The starting design is a 70-residue minibinder with three helices, modelled against an IS200/IS605 family transposase from Cyanophyceae.

Target sequence: MPEKYRHKTTSVTLINYHFVWIPKRRKKVLVGNVAIKLEELLYEKTKELECEILALEIMEDHVHLFVSCPPTLAPDQIMFRLKGYTSRVLRQEFPHLLRLPSMWTRSYFCGTAGDASSETIKKYIANQKTR

Starting binder: EDEVAKAFIKAIDIFKEFLRKAREDGSDDELEKLLQELNKAYKEFEKLVKENGASKYLLASFIIIMALIQ

Folding the sequences together gives this model.
């Protein structure tokens, strides 16, 4: 069955988010090899989710992720998958992280760029880096 | 005066405070509280942008936030 009606106004529009989240207890846990691995995992997992990282800044004690995602993924789902995957792998690879009660806090920030396209944001990012 | 501009400024100010506290080695509890405040302020800002058709403020906030974290 179910041949679906084709909607003449239906188009896939990616949503551009800014996420911020923090590790559970240690202020300077996202340093050195942990930060390097976290970056690799975030690129890997966002690609699996059909998302595109627009910018990523890993600070010692928090993460800024600017990402373009399909509208079928709610922010809670995106964060759940990113936090779950990175927590599992980071704690496996870096056993000192097992001393934390969890890798990440529950909370996060999520903001959107409205209807701005990811291409517009990418152009701005490229222009900033050449100056 | 403009409700959108006021909400924009409020959200950006909370984000600046988050960054300042992170650099000053603020506690995990302080940073988490600031994230919660930021979510509230940013959601009100997004609501006002939608109600007023002011979508350029959201792009501006994205750009300003990126510039602040560098």
């Amino acid at each position: 069955m179910p041949e679906k009606y084709r909607h003449k106004t239906t188009s896939v529009t990616l949503i551009n988010y800014h996420f911020v989240w923090i590790p559970k207890r240690r202020k300077k846990v996202l340093v050195g090899n942990v930060a390097i691995k976290l970056e690799e995992l975030l690129y890997e997992k966002t690609k699996e989710l059909e998302c595109e990282i627009l910018a990523l800044e890993i600070m010692e004690d928090h993460v800024h992720l600017f990402v373009s995602c399909p509208p079928t993924l709610a922010p809670d789902q995106i964060m759940f998958r990113l936090k779950g995957y990175t927590s599992r792998v980071l704690r496996q690879e870096f056993p000192h992280l097992l001393r934390l009660p969890s890798m990440w806090t529950r909370s996060y920030f999520c903001g959107t760029a409205g209807d701005a396209s990811s291409e517009t944001i990418k152009k701005y990012i490229a222009n900033q880096k050449t100056r | 005066e403009d409700e959108v501009a006021k909400a924009f400024i409020k959200a950006i100010d909370i984000f600046k405070e988050f960054l300042r506290k992170a650099r000053e080695d603020g506690s995990d509890d302080e940073l988490e509280k600031l994230l919660q405040e930021l979510n509230k302020a940013y959601k009100e800002f997004e609501k006002l942008v939608k109600e007023n058709g002011a979508s350029k403020y959201l792009l501006a906030s994205f750009i300003i936030i990126m510039a602040l974290i560098q």

Helix 1 rests F15 and F18 on the target's strands, around target H18 and V20. Helix 2 gathers L38, N39 and Y42 around target F109 and hydrogen-bonds to the nearby backbone. Helix 3 sets F62, M66 and I69 against target F66 and its surroundings.

All structures and effects on binding here are a prediction model's reasonable guesses, not measurements. Each variant is built from and compared with the reference, the best design so far, and its replacements are kept only if it does better.

## Positions 38 and 67

Does the L38V+A67S variant bind more tightly than the starting design? No, it is predicted to bind far less tightly. Valine still meets target F109, but serine gives up a faint contact with target Q128. The binder shifts, and its F15 and F18 lose target H18 and H62, respectively. A shorter side chain at 38 may seat the helices differently.

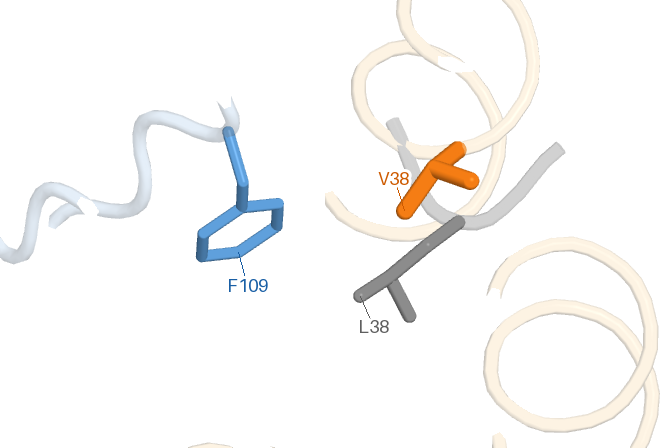
L38V beside target F109, with the old side chain in gray, the new one in orange and the target in blue. Dashes in these pictures mark polar contacts in a single prediction; the text follows the consensus of the predictions, so the two can differ.

## Positions 26, 56 and 67

Which way does G26A+K56Q+A67R move affinity? Upward, in the prediction, making this the new reference. Positions 26 and 56 have no lasting target contact before or after, while arginine adds a light touch on target Y124 to the one on Q128. Binder E32 gains a hydrogen bond to target T105, but the contacts single out no replacement as the cause.

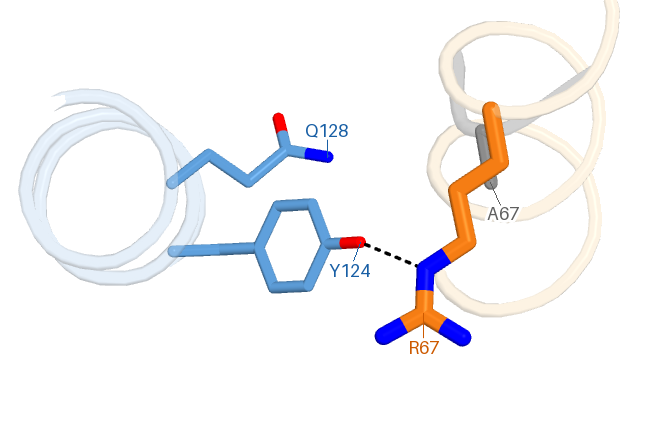
A67R near target Y124 and Q128.

## Positions 35, 63 and 70

What is the effect of L35Y+I63F+Q70L? Predicted binding suffers badly. Position 35 leaves target V20 for S107 and F109, position 63 trades target Y124 for H18 and I121, and L70 settles on target H62. Helix 1 loses several contacts, suggesting that the bulkier rings cannot fit without moving the binder.

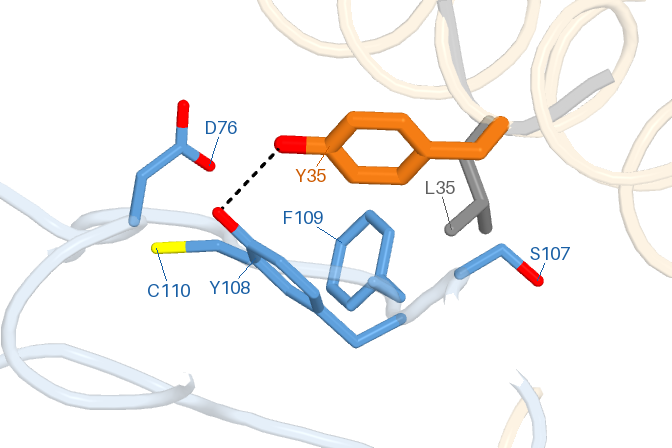
L35Y in an overlay with target S107, Y108 and F109.

## Positions 35, 67 and 69

Does L35K+R67Q+I69M raise, lower or preserve binding? It sharply lowers predicted binding, and no reliable placement emerges. In the reference, L35 lies against target V20 and Y108, and I69 against a patch including target H64 and F66. Putting a charge into the greasy contact at 35 is one plausible cause.

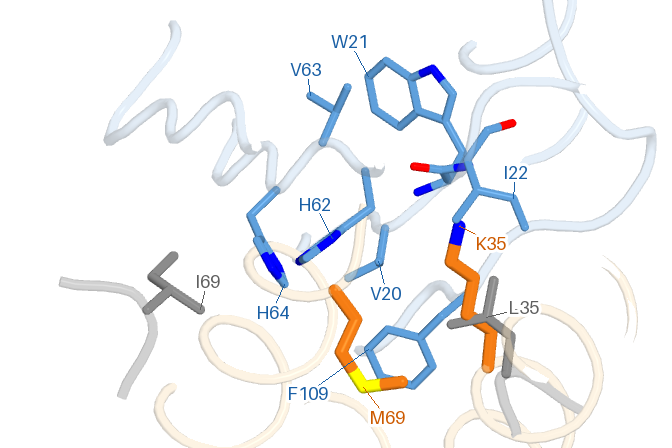
I69M and L35K overlaid on the reference pose, with target V20, I22, H64 and F109.

## Positions 46 and 62

Should we expect E46V+F62L to bind less well than the reference? Yes, weaker binding is expected. Valine cannot make the hydrogen bonds that E46 forms with target T112. Leucine at 62 keeps target F66 and A113 but no longer reaches I121, so either replacement could contribute.

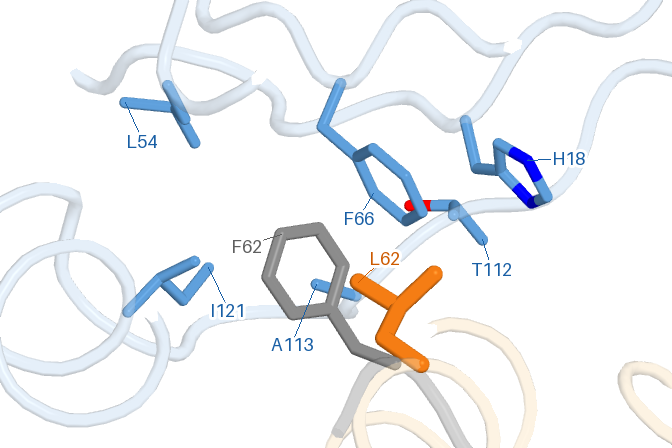
F62L among target F66, A113 and I121.

## Positions 63, 67 and 70

How does I63Q+R67I+Q70S affect recognition of the target? It looks essentially the same in the prediction. The binder shifts, position 63 comes off target Y124, and the light contacts at 67 and 70 disappear. These contacts seem dispensable, at least in this combination.

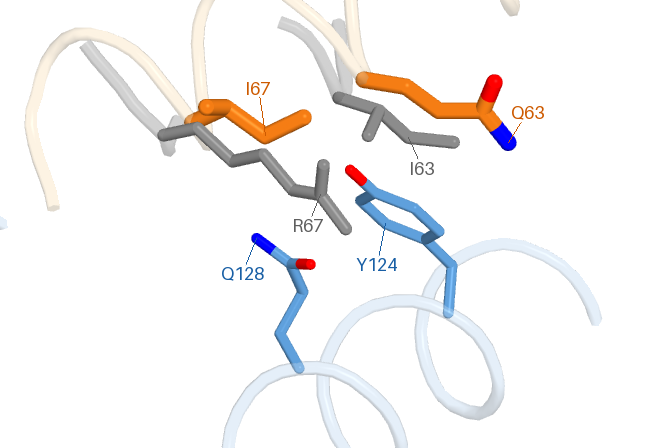
I63Q and R67I near target Y124 and Q128.

## Positions 31, 58 and 59

Does L31R+L58P+L59V tighten binding? No, predicted binding is much weaker, with no convincing arrangement of the complex. The original leucines meet target I22 and the loop around target G114. Proline may disrupt helix 3, while arginine brings a charge to a nonpolar contact near target K24 and R25.

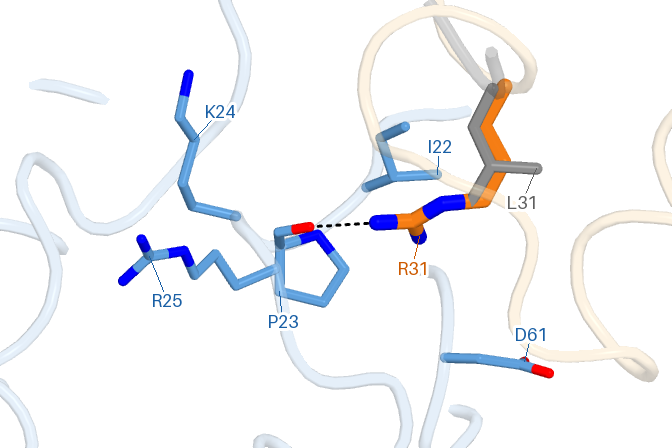
L31R near target I22, K24 and R25.

## Positions 15, 19 and 63

In which direction does F15W+L19I+I63Q shift affinity? Steeply downward, by prediction. Tryptophan lands on target F109 instead of H18 and H64, and position 19 loses its slight contacts. Q63 still meets target Y124 and was tolerated earlier, so suspicion falls on the helix 1 replacements.

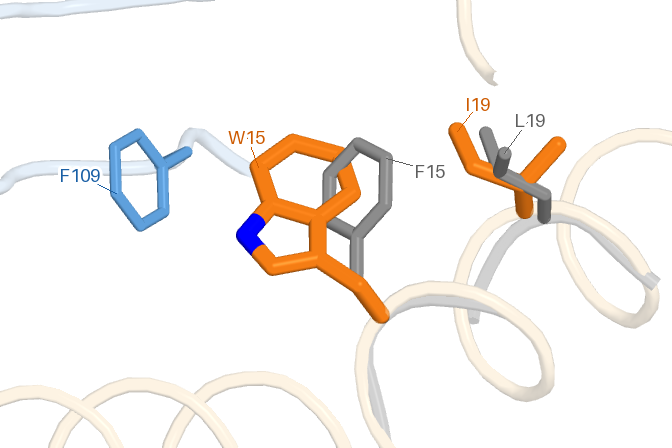
F15W and L19I in an overlay with target F109.

## Positions 19 and 67

What does L19F+R67L do to binding? The computed effect is strongly unfavourable. Both positions previously just graze the target. Now F19 presses against target I22, R26 and H62, and L67 against target H64, Y124 and I125. These richer local contacts belong to a different binding arrangement, apparently a poorer one.

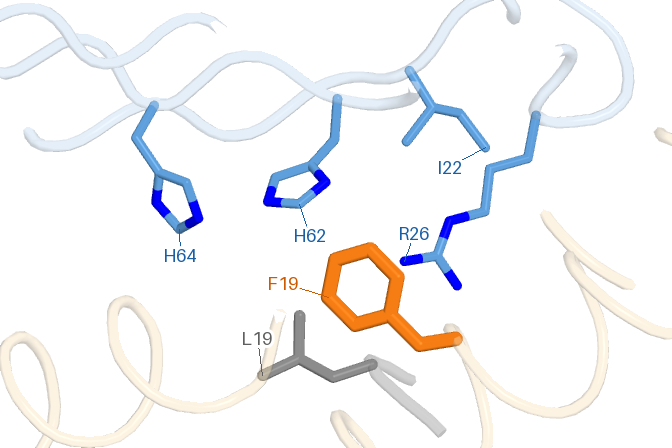
L19F with target I22, R26, H62 and H64.

## Positions 28, 58 and 66

Is binding raised, lowered or preserved by D28E+L58Y+M66W? The prediction is that it is lowered. Position 28 swaps a hydrogen bond to target R25 for a salt bridge with K24. However, position 58 loses target G114, and position 66 leaves target F66 and I125 for E57 and H64. The lost nonpolar packing may outweigh the new charge pair.

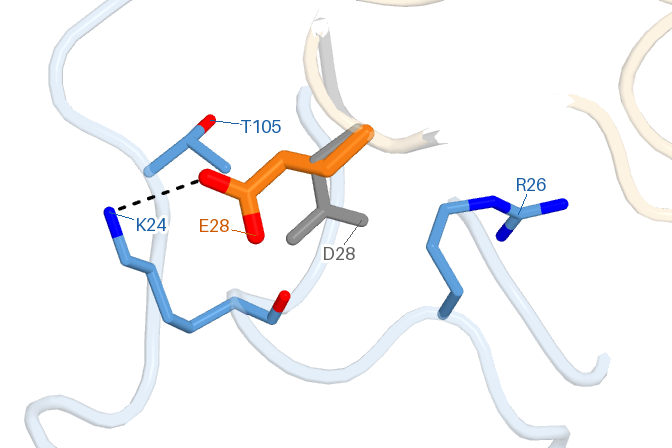
D28E in an overlay with target K24, R26 and T105.

## Positions 38, 46 and 67

Would we anticipate weaker binding from L38E+E46P+R67F? Yes, far weaker binding is predicted. Glutamate puts a charge against target F109, and proline removes the hydrogen bonds to target T112, possibly also bending helix 2. In the shifted complex, F67 takes up target E57, H64 and F66, the patch that binder I69 uses in the reference.

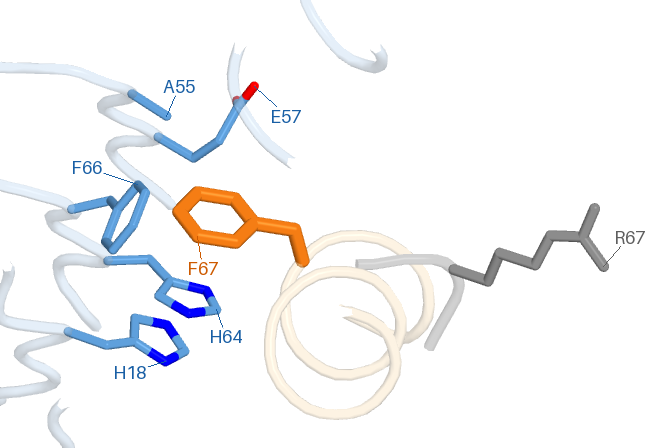
R67F in an overlay with target H18, E57, H64 and F66.

## Positions 35 and 38

What happens to recognition with L35V+L38A? It suffers greatly in the model. Alanine still touches target F109, but valine loses target V20. The binder moves, pulling its F15 off target H18 and H64. The two leucines may act as spacers that keep helix 1 aligned.

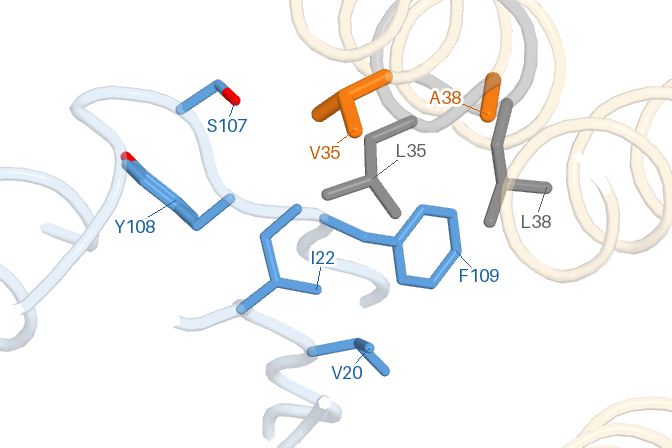
L35V and L38A with target V20, Y108 and F109.

## Positions 23, 39 and 70

Does the R23L+N39H+Q70M variant hold the target more tightly? No, far less tightly by prediction, and its position is uncertain. R23 and Q70 have little or no target contact, whereas N39 hydrogen-bonds to the backbone of target Y108 and C110. Histidine may be unable to copy that small amide's geometry.

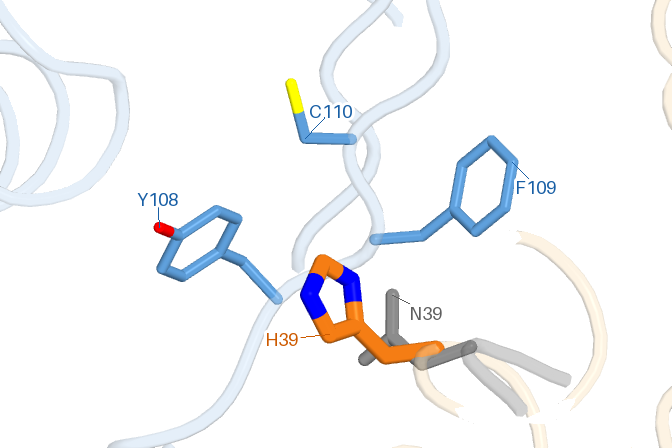
N39H beside target Y108, F109 and C110.

## Positions 25 and 66

Where does D25G+M66L take affinity? Predicted affinity rises, and this variant becomes the reference. Glycine removes a negative charge near target D61 and lightly touches target K27. Leucine keeps methionine's contacts with target F66 and I125. Reduced repulsion and a less flexible hydrophobic side chain could both help, though neither is tested alone.

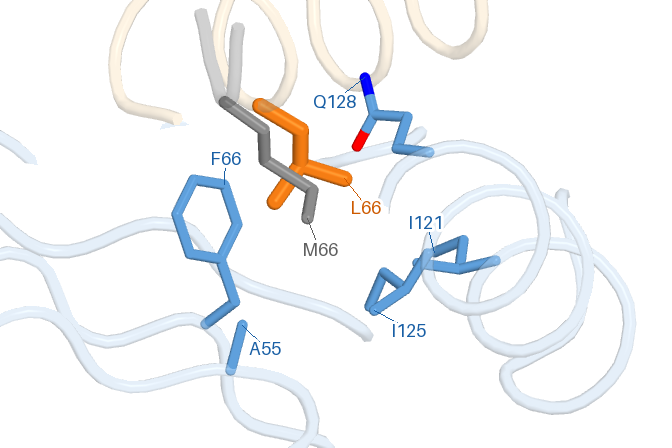
M66L among target F66, I121 and I125.

## Positions 39, 46 and 59

How does binding respond to N39R+E46R+L59W? Very unfavourably, according to the model, which finds no dependable fit. Long arginines replace the side chains that hydrogen-bond to target C110 and T112, and tryptophan replaces the leucine against target A116. Lost bonds and crowding are both plausible.

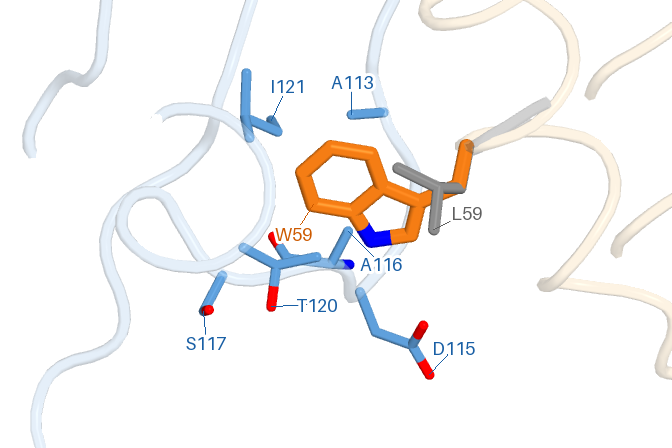
L59W overlaid on the reference pose, near target A116, T120 and I121.

## Positions 18, 65 and 67

Does F18L+I65V+R67K strengthen, weaken or preserve binding? It is predicted to weaken it greatly. Position 18 leaves target V20 and H62 for I22, and position 65 loses target H18. Lysine reaches target Y124 and binder D28 gains salt bridges as the pose shifts, but these apparently cannot make up for the lost packing.

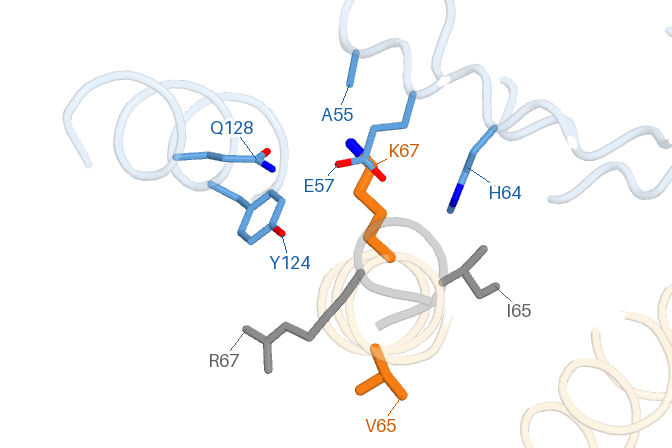
R67K and I65V in an overlay with target H64, Y124 and Q128.

## Positions 58 and 65

Should L58W+I65T bind less well than the reference? Yes, much weaker binding is expected. Position 58 loses target A113 and G114, position 65 loses target H18, and helix 1 sheds contacts as the binder moves. Tryptophan may be too large for its spot, and threonine too small and polar.

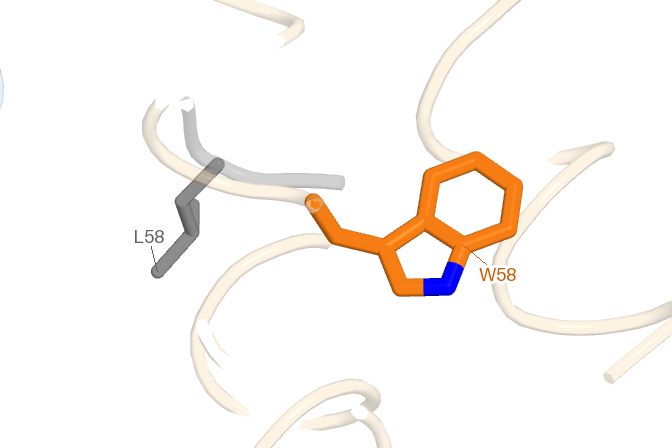
L58W, with the reference binder overlaid on the variant.

## Positions 60 and 63

How well does the binder recognise the target after A60G+I63Q? Far less well in the prediction, with no trustworthy placement. A60 has no stable target contact, and an earlier variant tolerates losing the contact between I63 and target Y124, so contacts explain little. Glycine may destabilise helix 3.

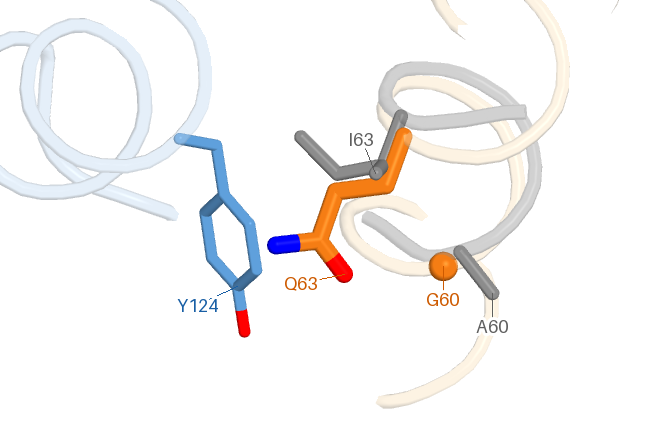
I63Q and A60G overlaid on the reference pose, with target Y124.

## Positions 22 and 69

Is the A22R+I69R variant a tighter binder than the reference? No, it is predicted to be far weaker, and the model cannot settle on a complex. A22 only brushes target D61 and H62, while I69 nestles against target E57, H64 and F66. Despite the nearby acidic residues, arginine may be too bulky at one or both sites.

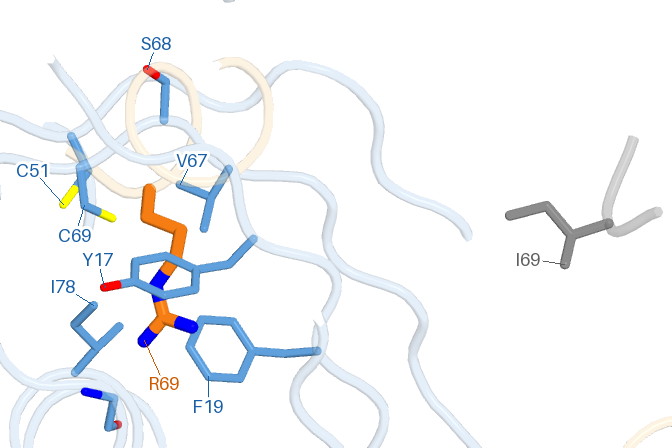
I69R overlaid on the reference pose, with target Y17, F19 and V67.

## What the target wants

The best design overall is the D25G+M66L variant, which carries D25G+G26A+K56Q+M66L+A67R relative to the start.

Final binder: EDEVAKAFIKAIDIFKEFLRKAREGASDDELEKLLQELNKAYKEFEKLVKENGASQYLLASFIIILRLIQ

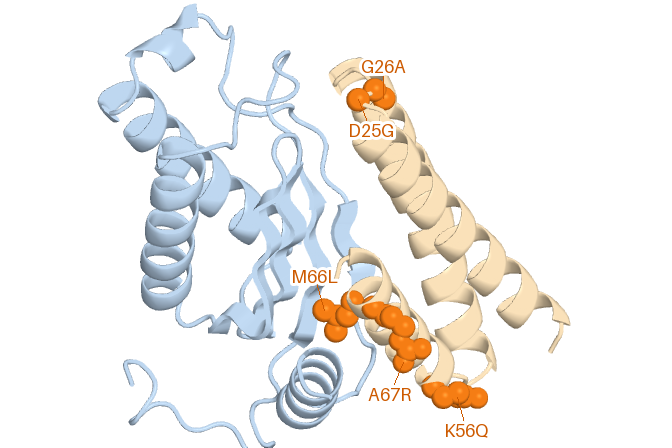
The final complex, with the target in pale blue, the binder in pale orange and the replaced side chains as orange spheres.

The predictions favour keeping a closely fitted hydrophobic face across all three helices. On the binder, that means phenylalanines at 15 and 18 against the target's strands, and leucines at 35 and 38 against target V20 and F109. Helix 3 centres on an aromatic F62, supported by medium-sized aliphatic side chains at 58, 59, 65, 66 and 69.

They also favour retaining the hydrogen bonds from binder E32, N39, Y42 and E46 to the target's S107 to T112 stretch, and possibly leaving binder position 25 uncharged near target D61. Binder positions 63, 67 and 70 look more forgiving, depending on what changes with them.

Because replacements come in groups, lessons about single positions remain inferences. Still, the predictions argue against shrinking, greatly enlarging or charging the central hydrophobic side chains, against proline or glycine within the helices, and against gaining a new contact at the cost of unseating helix 1.